# Side-chain swaps in an antibody against a bacterial endonuclease domain-containing protein

A lone tryptophan, on a short strand beside an arginine and a phenylalanine, distinguished an otherwise largely helical site on the target, a bacterial endonuclease domain-containing protein. The binder was an antibody Fv, numbered here sequentially along each chain. Every structure and every verdict on binding came from computation, not measurement.

Target sequence: MTAAEKRLWYRLRAHRFLGLSIRRQAPIGPFIADFLIPAHRLIIEVDGGRHGGVPDMARDAWLAGCGYHTLRFWNDEVMCNLPGVLQRIAEEVAE

Starting design: VH: QVQLVESGGGVVKPGGSLRVSCVVSGFTASLYIIHWVRQAPGKGLEWVSSIYPLIGDTNYAESVKGRFTISRDNAKNSLYLQMNSLRAEDTAVYYCARDSTSDYSFNWLDPWGQGTLVTVSS VL: QAVVTQPPSVSGAPGQRVIISCTGSGSNLMAYMSVHWYQQLPGTAPKLLIYGNNNRPSGVPDRFSGSKSGTSASLAITGLQAEDEADYYCQSIGPGSTSVFGGGTKLTVL

Structure prediction before any mutation:
Amino acid sequence: MTAAEKRLWYRLRAHRFLGLSIRRQAPIGPFIADFLIPAHRLIIEVDGGRHGGVPDMARDAWLAGCGYHTLRFWNDEVMCNLPGVLQRIAEEVAE
Amino acid sequence: QVQLVESGGGVVKPGGSLRVSCVVSGFTASLYIIHWVRQAPGKGLEWVSSIYPLIGDTNYAESVKGRFTISRDNAKNSLYLQMNSLRAEDTAVYYCARDSTSDYSFNWLDPWGQGTLVTVSS
Amino acid sequence: QAVVTQPPSVSGAPGQRVIISCTGSGSNLMAYMSVHWYQQLPGTAPKLLIYGNNNRPSGVPDRFSGSKSGTSASLAITGLQAEDEADYYCQSIGPGSTSVFGGGTKLTVL
């Protein structure tokens, strides 16, 4: 795990986040999700590069066809604005 | 139809207290980050405070820390800024604004309320 | 201390292009995080103009554009019109979930 993934995991693990069960490095079909909230079919990805490339779009479409929704954050957003990342995840699971 | 409406502004003497309110509609205030931003007459925008309701954080500018308290009332879909030990330099229009966040973009303010004027004067 | 600096004023003639700069120094996070821009017409509340460095919300004309490189961001306005006369603010996140506005730039249309 990257430093950003470790920092986020520390806040998500052991039901620390809204009492939710959250998995890291979760296999979903041919893909590995950085984090998965199974109760909400919510995937969380922490990226070091630009989002929205053709491979990322195909992956997201495949996962959406399976009923998953993906939230994506840059490493810098996690490192510089962890409260904002946590709040955004909380907003998604609350709706 | 997302809307924020501030109220409770007025004239208060230095050292006094005042509470301004922000009533929101079109979204649930207890789910979203809301900010207070102020603008002294003829001056620029100054961020004052925010509340991150789902993680429980409140944040303040150094200029108001210890004097101002942001809070909310979920039953009224409202936020408050309690301002104590007021000073002449706190004279400003006070805006509330909703924090908007998307994937890869954070913390822009949209929409804004119309503002409420607080005047601290002898 | 997180500091974000804008020129106090810029001007241009109708139809021209102007650029408003926004420069971060001190403990600002502009190199790592998005910059947003607001327009404030006289006597009104600020209105979102650009978010996420370069995205236009619905209703903002494409003659407004934003860019960011490192600790420097720019708002460009092309085809300058009289109604563009306003104050313009950039904003970024600061340390500890604070927010930092630039000092504002008054645009005068000549």

Each variant was made from the baseline, the best design up to that point, and compared with it. Binder residues are marked heavy or light; all others belong to the target.

## Heavy L31H + F106K

L31H + F106K was predicted to diminish binding sharply. Heavy Leu31 had made a backbone hydrogen bond to Gln87, while heavy Phe106, in CDR-H3, lay against Phe73, Glu77, Gly84 and Val85. The variant could not be placed reliably, and neither swap could be blamed alone.

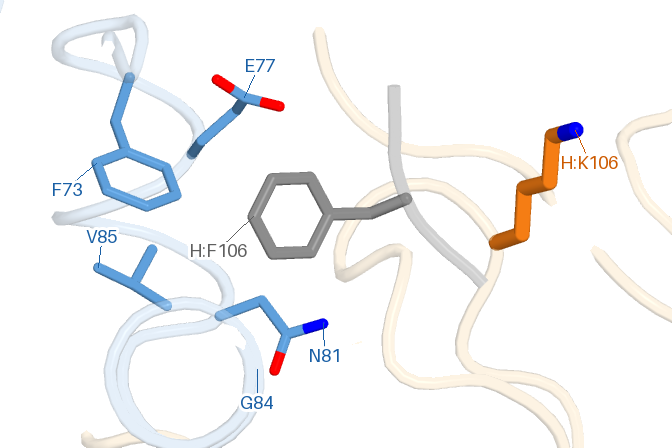
Heavy F106K is shown with the old side chain gray, the new one orange, and target Phe73, Glu77, Asn81, Gly84 and Val85 blue. Only one of the repeated predictions is pictured each time, with dashes for its possible hydrogen bonds; some don't hold up in repeat predictions, and the text doesn't count them.

## Heavy S102A + F106Y

S102A + F106Y was expected to reduce affinity greatly. Heavy Ser102 had lacked a steady contact, so the added hydroxyl at heavy 106 may have fitted poorly near Phe73 and Val85. No dependable model was available to confirm this.

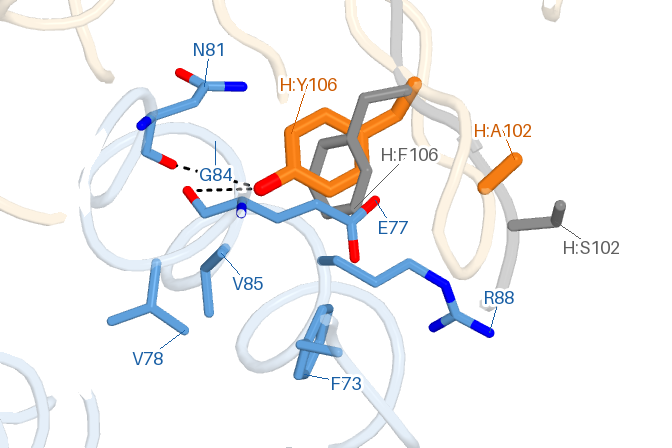
Heavy S102A + F106Y is shown with target Phe73, Glu77, Val85 and Arg88.

## Heavy Y52S + S102T

Together, Y52S + S102T was expected to hurt badly. The ring of heavy Tyr52, in CDR-H2, had covered Pro83 and Gln87 on a target helix. Serine was probably too small to replace it, although the pose was uncertain and S102T may have contributed.

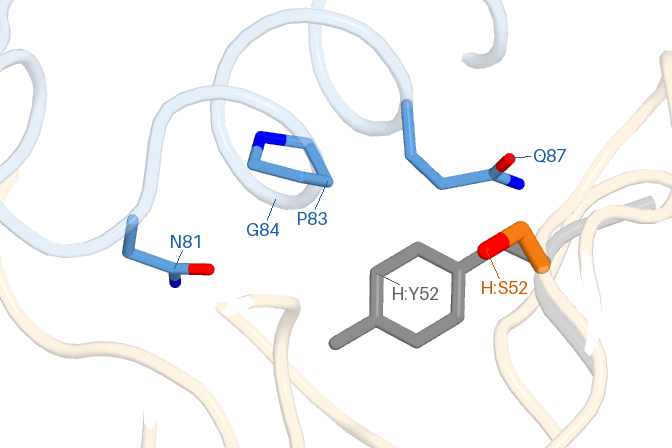
Heavy Y52S is overlaid on the earlier pose beside target Pro83, Gly84 and Gln87.

## Heavy N107Y + light Y32L

This pair was predicted to diminish binding. Heavy Tyr107 kept the asparagine's hydrogen bond to Asn81 and added packing there; light Ser97 also gained a bond to Asn81, while light Met33 lost touch with it. Light Tyr32 had spanned Asp76 and Cys80, but leucine reached only Asp76, a loss that may have outweighed the gains.

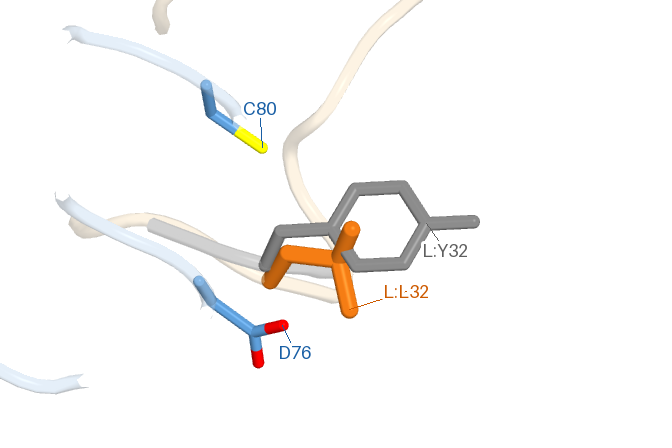
Light Y32L appears beside target Asp76 and Cys80.

## Heavy L54M + light I93M

The two methionines were expected to reduce affinity steeply. Heavy Leu54 had rested on Gln87, Ala90 and Glu91, with a backbone hydrogen bond to Gln87, and light Ile93 had met Asn81. Flexible side chains may have fitted less well than branched ones, but the new arrangement was unresolved.

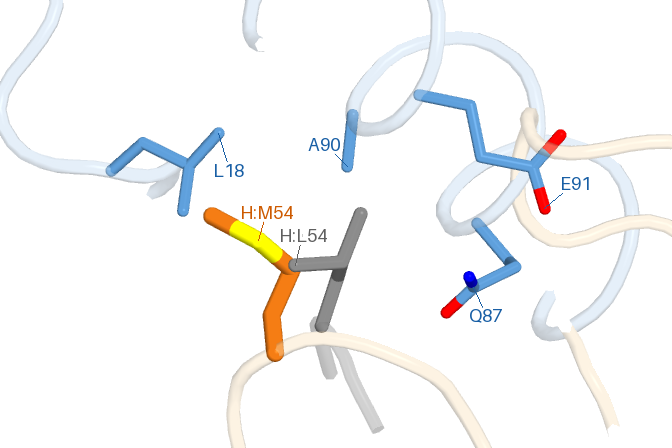
Heavy L54M is superimposed on the earlier pose near target Gln87, Ala90 and Glu91.

## Heavy Y104L + F106I

Y104L + F106I was predicted to diminish binding severely, and gave no trustworthy pose. Heavy Tyr104 had hydrogen-bonded to Asp47 and lain along the strand of Arg72, Phe73 and Trp74. The swaps removed its hydroxyl and both rings that met Phe73, plausibly leaving too little flat surface for packing.

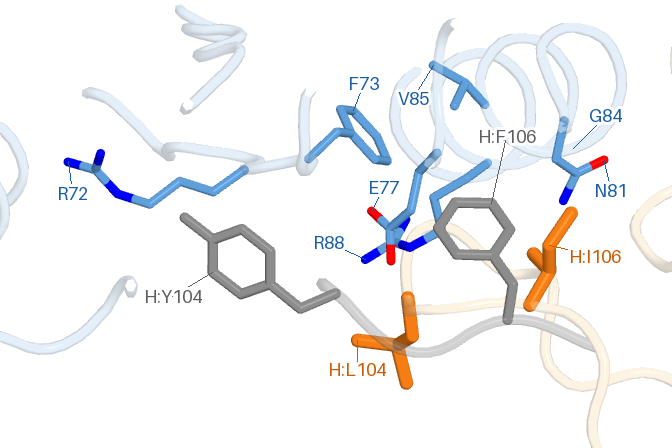
Heavy Y104L + F106I is laid onto the earlier pose with target Arg72, Phe73 and Glu77.

## Heavy S105R

On its own, S105R was expected to hurt greatly. Heavy Ser105 had only grazed Glu77. Arginine might have paired with that acid, yet no reliable complex emerged, suggesting too little room for a long side chain.

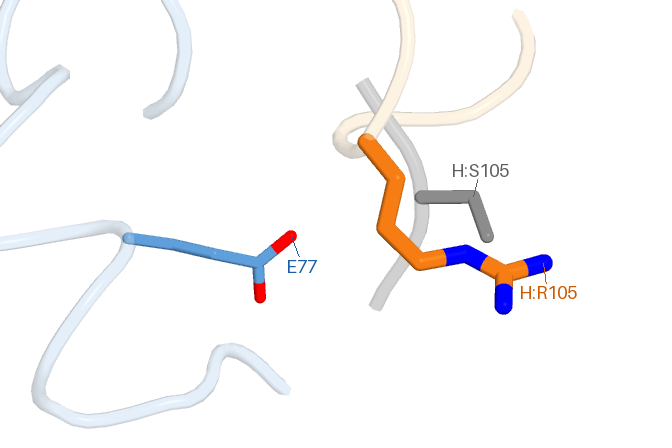
Heavy S105R is drawn with target Glu77.

## Light Y32N

Light Y32N was expected to reduce affinity. The tyrosine, in CDR-L1, had covered Asp76 and Cys80, whereas the asparagine's contacts could not be established. Read alongside the leucine variant, this suggested that the patch preferred a broad ring.

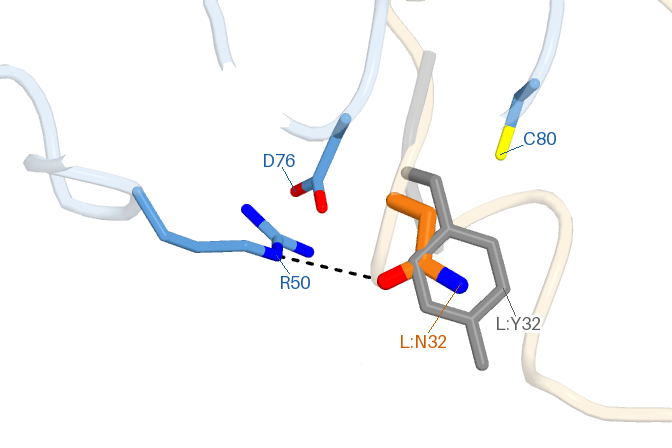
Light Y32N appears with target Arg50, Asp76 and Cys80.

## Heavy Y32F + light L29F

These two phenylalanines were predicted to diminish binding substantially. Heavy Tyr32 had leaned on Glu91, and light Leu29 had just brushed Cys80. Losing a polar group near the acid or adding bulk near the cysteine could have been responsible; the uncertain pose left both possible.

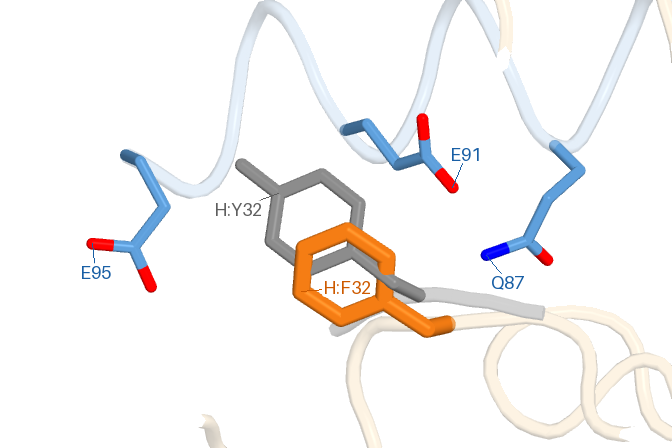
Heavy Y32F is shown near target Gln87, Glu91 and Glu95.

## Heavy S105A + F106R

S105A + F106R was expected to enhance affinity, and it replaced the starting design as the baseline. Heavy Arg106 gave up the phenylalanine's contacts with Gly84 and Val85 but still lay against Phe73 and Glu77. It added a salt bridge to Glu77 and a hydrogen bond to the Arg72 backbone, while heavy Ala105 held no steady contact.

Arginine's flat guanidinium group can both pack and donate hydrogen bonds, which might explain the contrast with lysine. The two came with different partner swaps, however, so the gain could not be assigned to arginine alone.

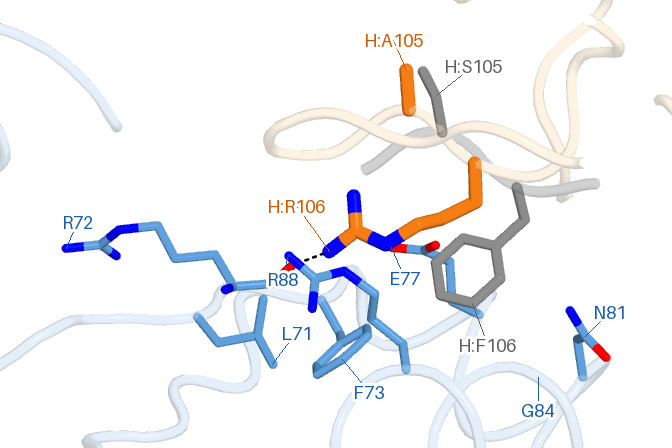
Heavy S105A + F106R is drawn among target Arg72, Phe73, Glu77 and Gly84.

## Heavy Y104G + N107G

Against the new baseline, Y104G + N107G was expected to hurt severely. Heavy Tyr104 had packed against Arg72 and Trp74, with a backbone hydrogen bond to the latter, and heavy Asn107 had bonded to Asn81. The glycines removed both side chains and probably loosened the loop, which had no credible placement.

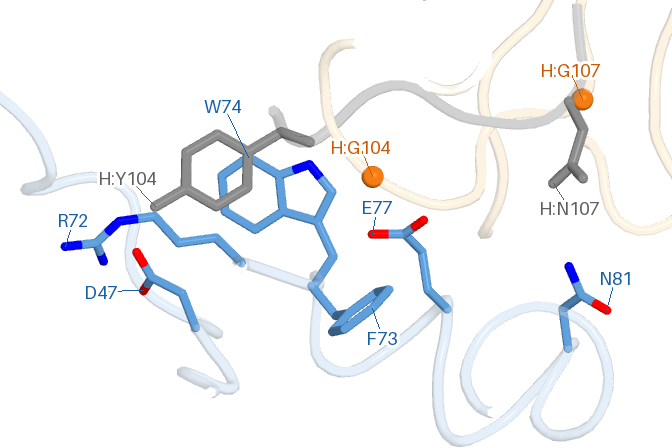
Heavy Y104G + N107G is overlaid on the earlier pose with target Arg72, Trp74 and Asn81.

## Heavy Y104D

Y104D alone was predicted to diminish binding drastically. Aspartate removed the ring lying on Arg72 and Trp74 and introduced negative charge in the vicinity of Asp47 and Glu77. Its pose was unreliable, but ring loss, shared with the leucine and glycine variants, offered the simplest explanation.

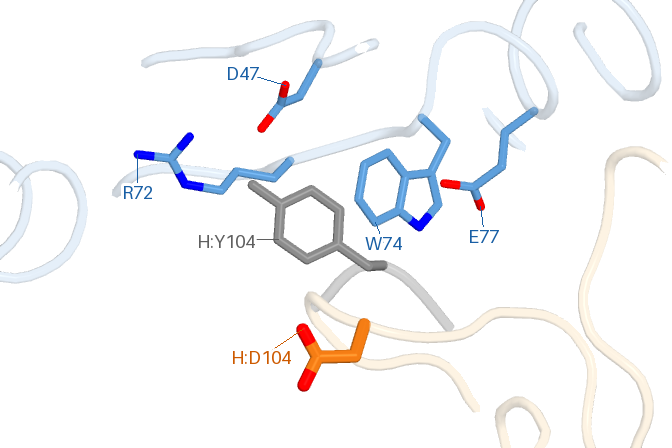
Heavy Y104D is set on the earlier pose among target Asp47, Arg72, Trp74 and Glu77.

## Heavy Y52A + T101Q

Y52A + T101Q was expected to reduce affinity by a wide margin. Heavy Tyr52 had covered Pro83, Gly84 and Gln87, whereas heavy Thr101 had scarcely reached Arg88. The missing ring was again the likelier cause, though it was not tested alone and the new contacts were unclear.

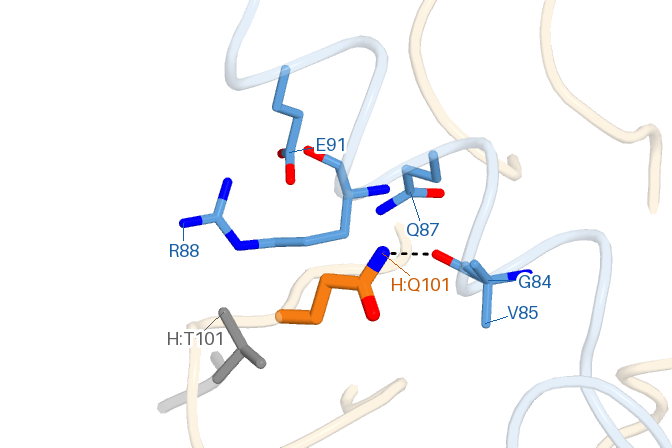
Heavy T101Q appears with target Gln87, Arg88 and Glu91.

## Heavy Y32H

Heavy Y32H was predicted to boost binding and was carried forward. Where tyrosine had packed against Glu91, the histidine in CDR-H1 only skimmed Gln87 and Glu91. These lighter contacts did not explain the improvement.

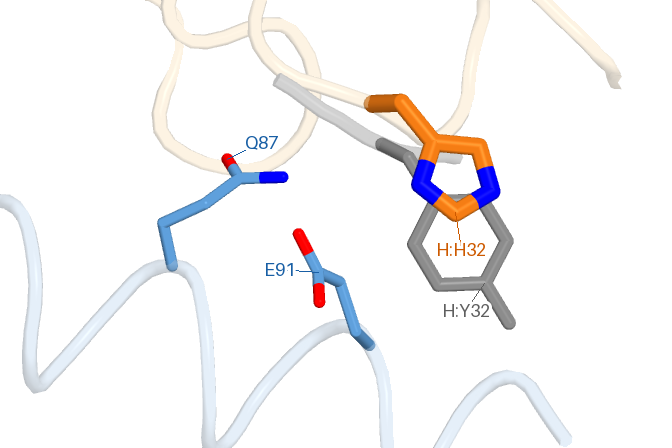
Heavy Y32H is shown beside target Gln87 and Glu91.

## Heavy L54P

L54P was expected to hurt badly, leaving no convincing pose. Heavy Leu54 had supplied a backbone hydrogen bond to Gln87 and packing across Gln87, Ala90 and Glu91. Proline restricts the backbone and, like methionine, may have failed to reproduce leucine's fit against this helix.

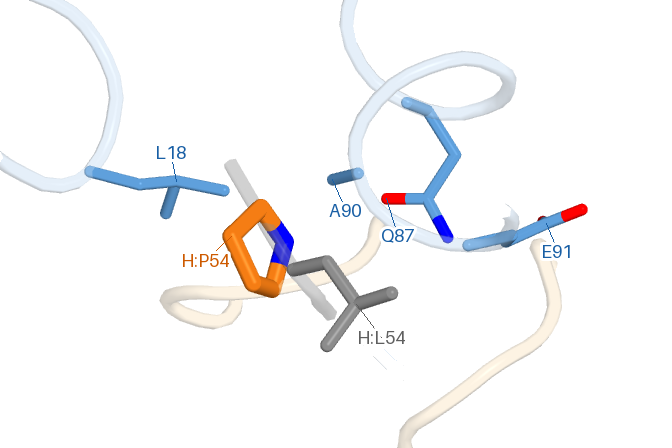
Heavy L54P is superimposed on the earlier pose near target Leu18, Gln87, Ala90 and Glu91.

## Heavy D57F + light I93L

This combination was expected to enhance affinity and became the baseline. Heavy Asp57 had hardly reached Pro83, but phenylalanine packed against it, as aromatic rings often do with proline. Light Leu93 kept the Asn81 contact and added Cys80. Elsewhere, heavy Tyr104 met Glu77, heavy Ala105 made a backbone hydrogen bond to that acid, and light Ser97 bonded to Asn81. Either swap, or both, could have helped.

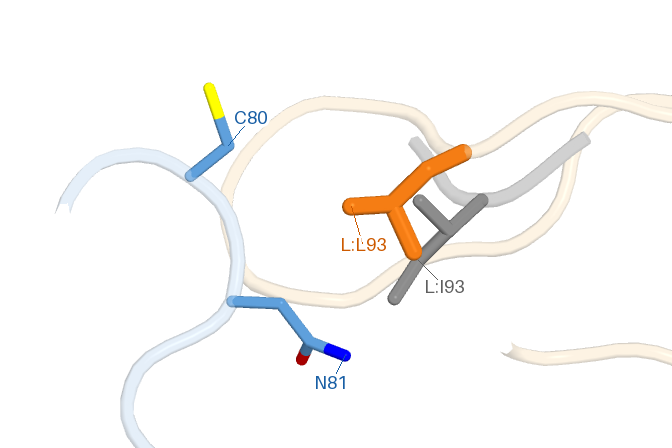
Light I93L is drawn with target Cys80 and Asn81.

## Heavy Y32H + D57F + S105A + F106R + light I93L

The best design overall carried these swaps, which together were predicted to boost binding greatly over the start.

Final design: VH: QVQLVESGGGVVKPGGSLRVSCVVSGFTASLHIIHWVRQAPGKGLEWVSSIYPLIGFTNYAESVKGRFTISRDNAKNSLYLQMNSLRAEDTAVYYCARDSTSDYARNWLDPWGQGTLVTVSS VL: QAVVTQPPSVSGAPGQRVIISCTGSGSNLMAYMSVHWYQQLPGTAPKLLIYGNNNRPSGVPDRFSGSKSGTSASLAITGLQAEDEADYYCQSLGPGSTSVFGGGTKLTVL

In its confidently modelled interface, heavy Ala105 lay on Phe73, Gly84 and Val85, the patch first held by heavy Phe106. Heavy Arg106 was no longer among the steady contacts, so its earlier salt bridge could not be considered essential.

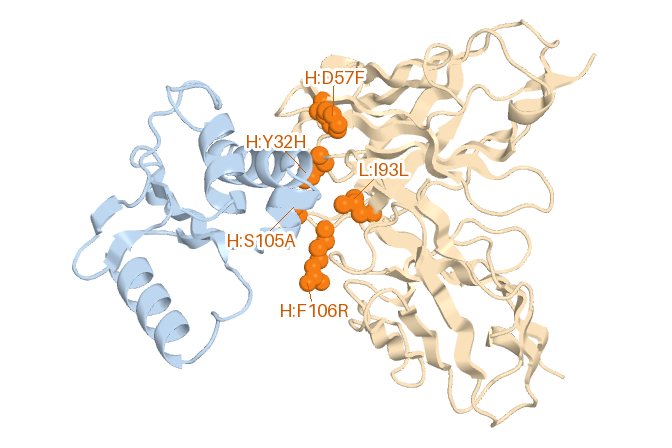
The whole final complex shows the target in pale blue, the binder in pale orange, and side chains changed from the start as orange spheres.

Along the helix from Pro83 to Glu91, the predictions favored aromatic rings at heavy 52 and 57 and leucine at heavy 54, with backbone hydrogen bonds from heavy 31 and 54 to Gln87. Histidine was preferred to tyrosine at heavy 32. Around the strand and Glu77, they favored tyrosine at heavy 104 and a small residue at heavy 105 paired with arginine at heavy 106. Near Cys80 and Asn81, the preferred set was tyrosine at light 32, leucine at light 93 and a hydrogen-bonding side chain at heavy 107.

The same predictions argued against removing the rings at heavy 52, heavy 104 or light 32, placing bulky arginine at heavy 105, or introducing proline at heavy 54. Preferences drawn only from paired swaps remained the least certain.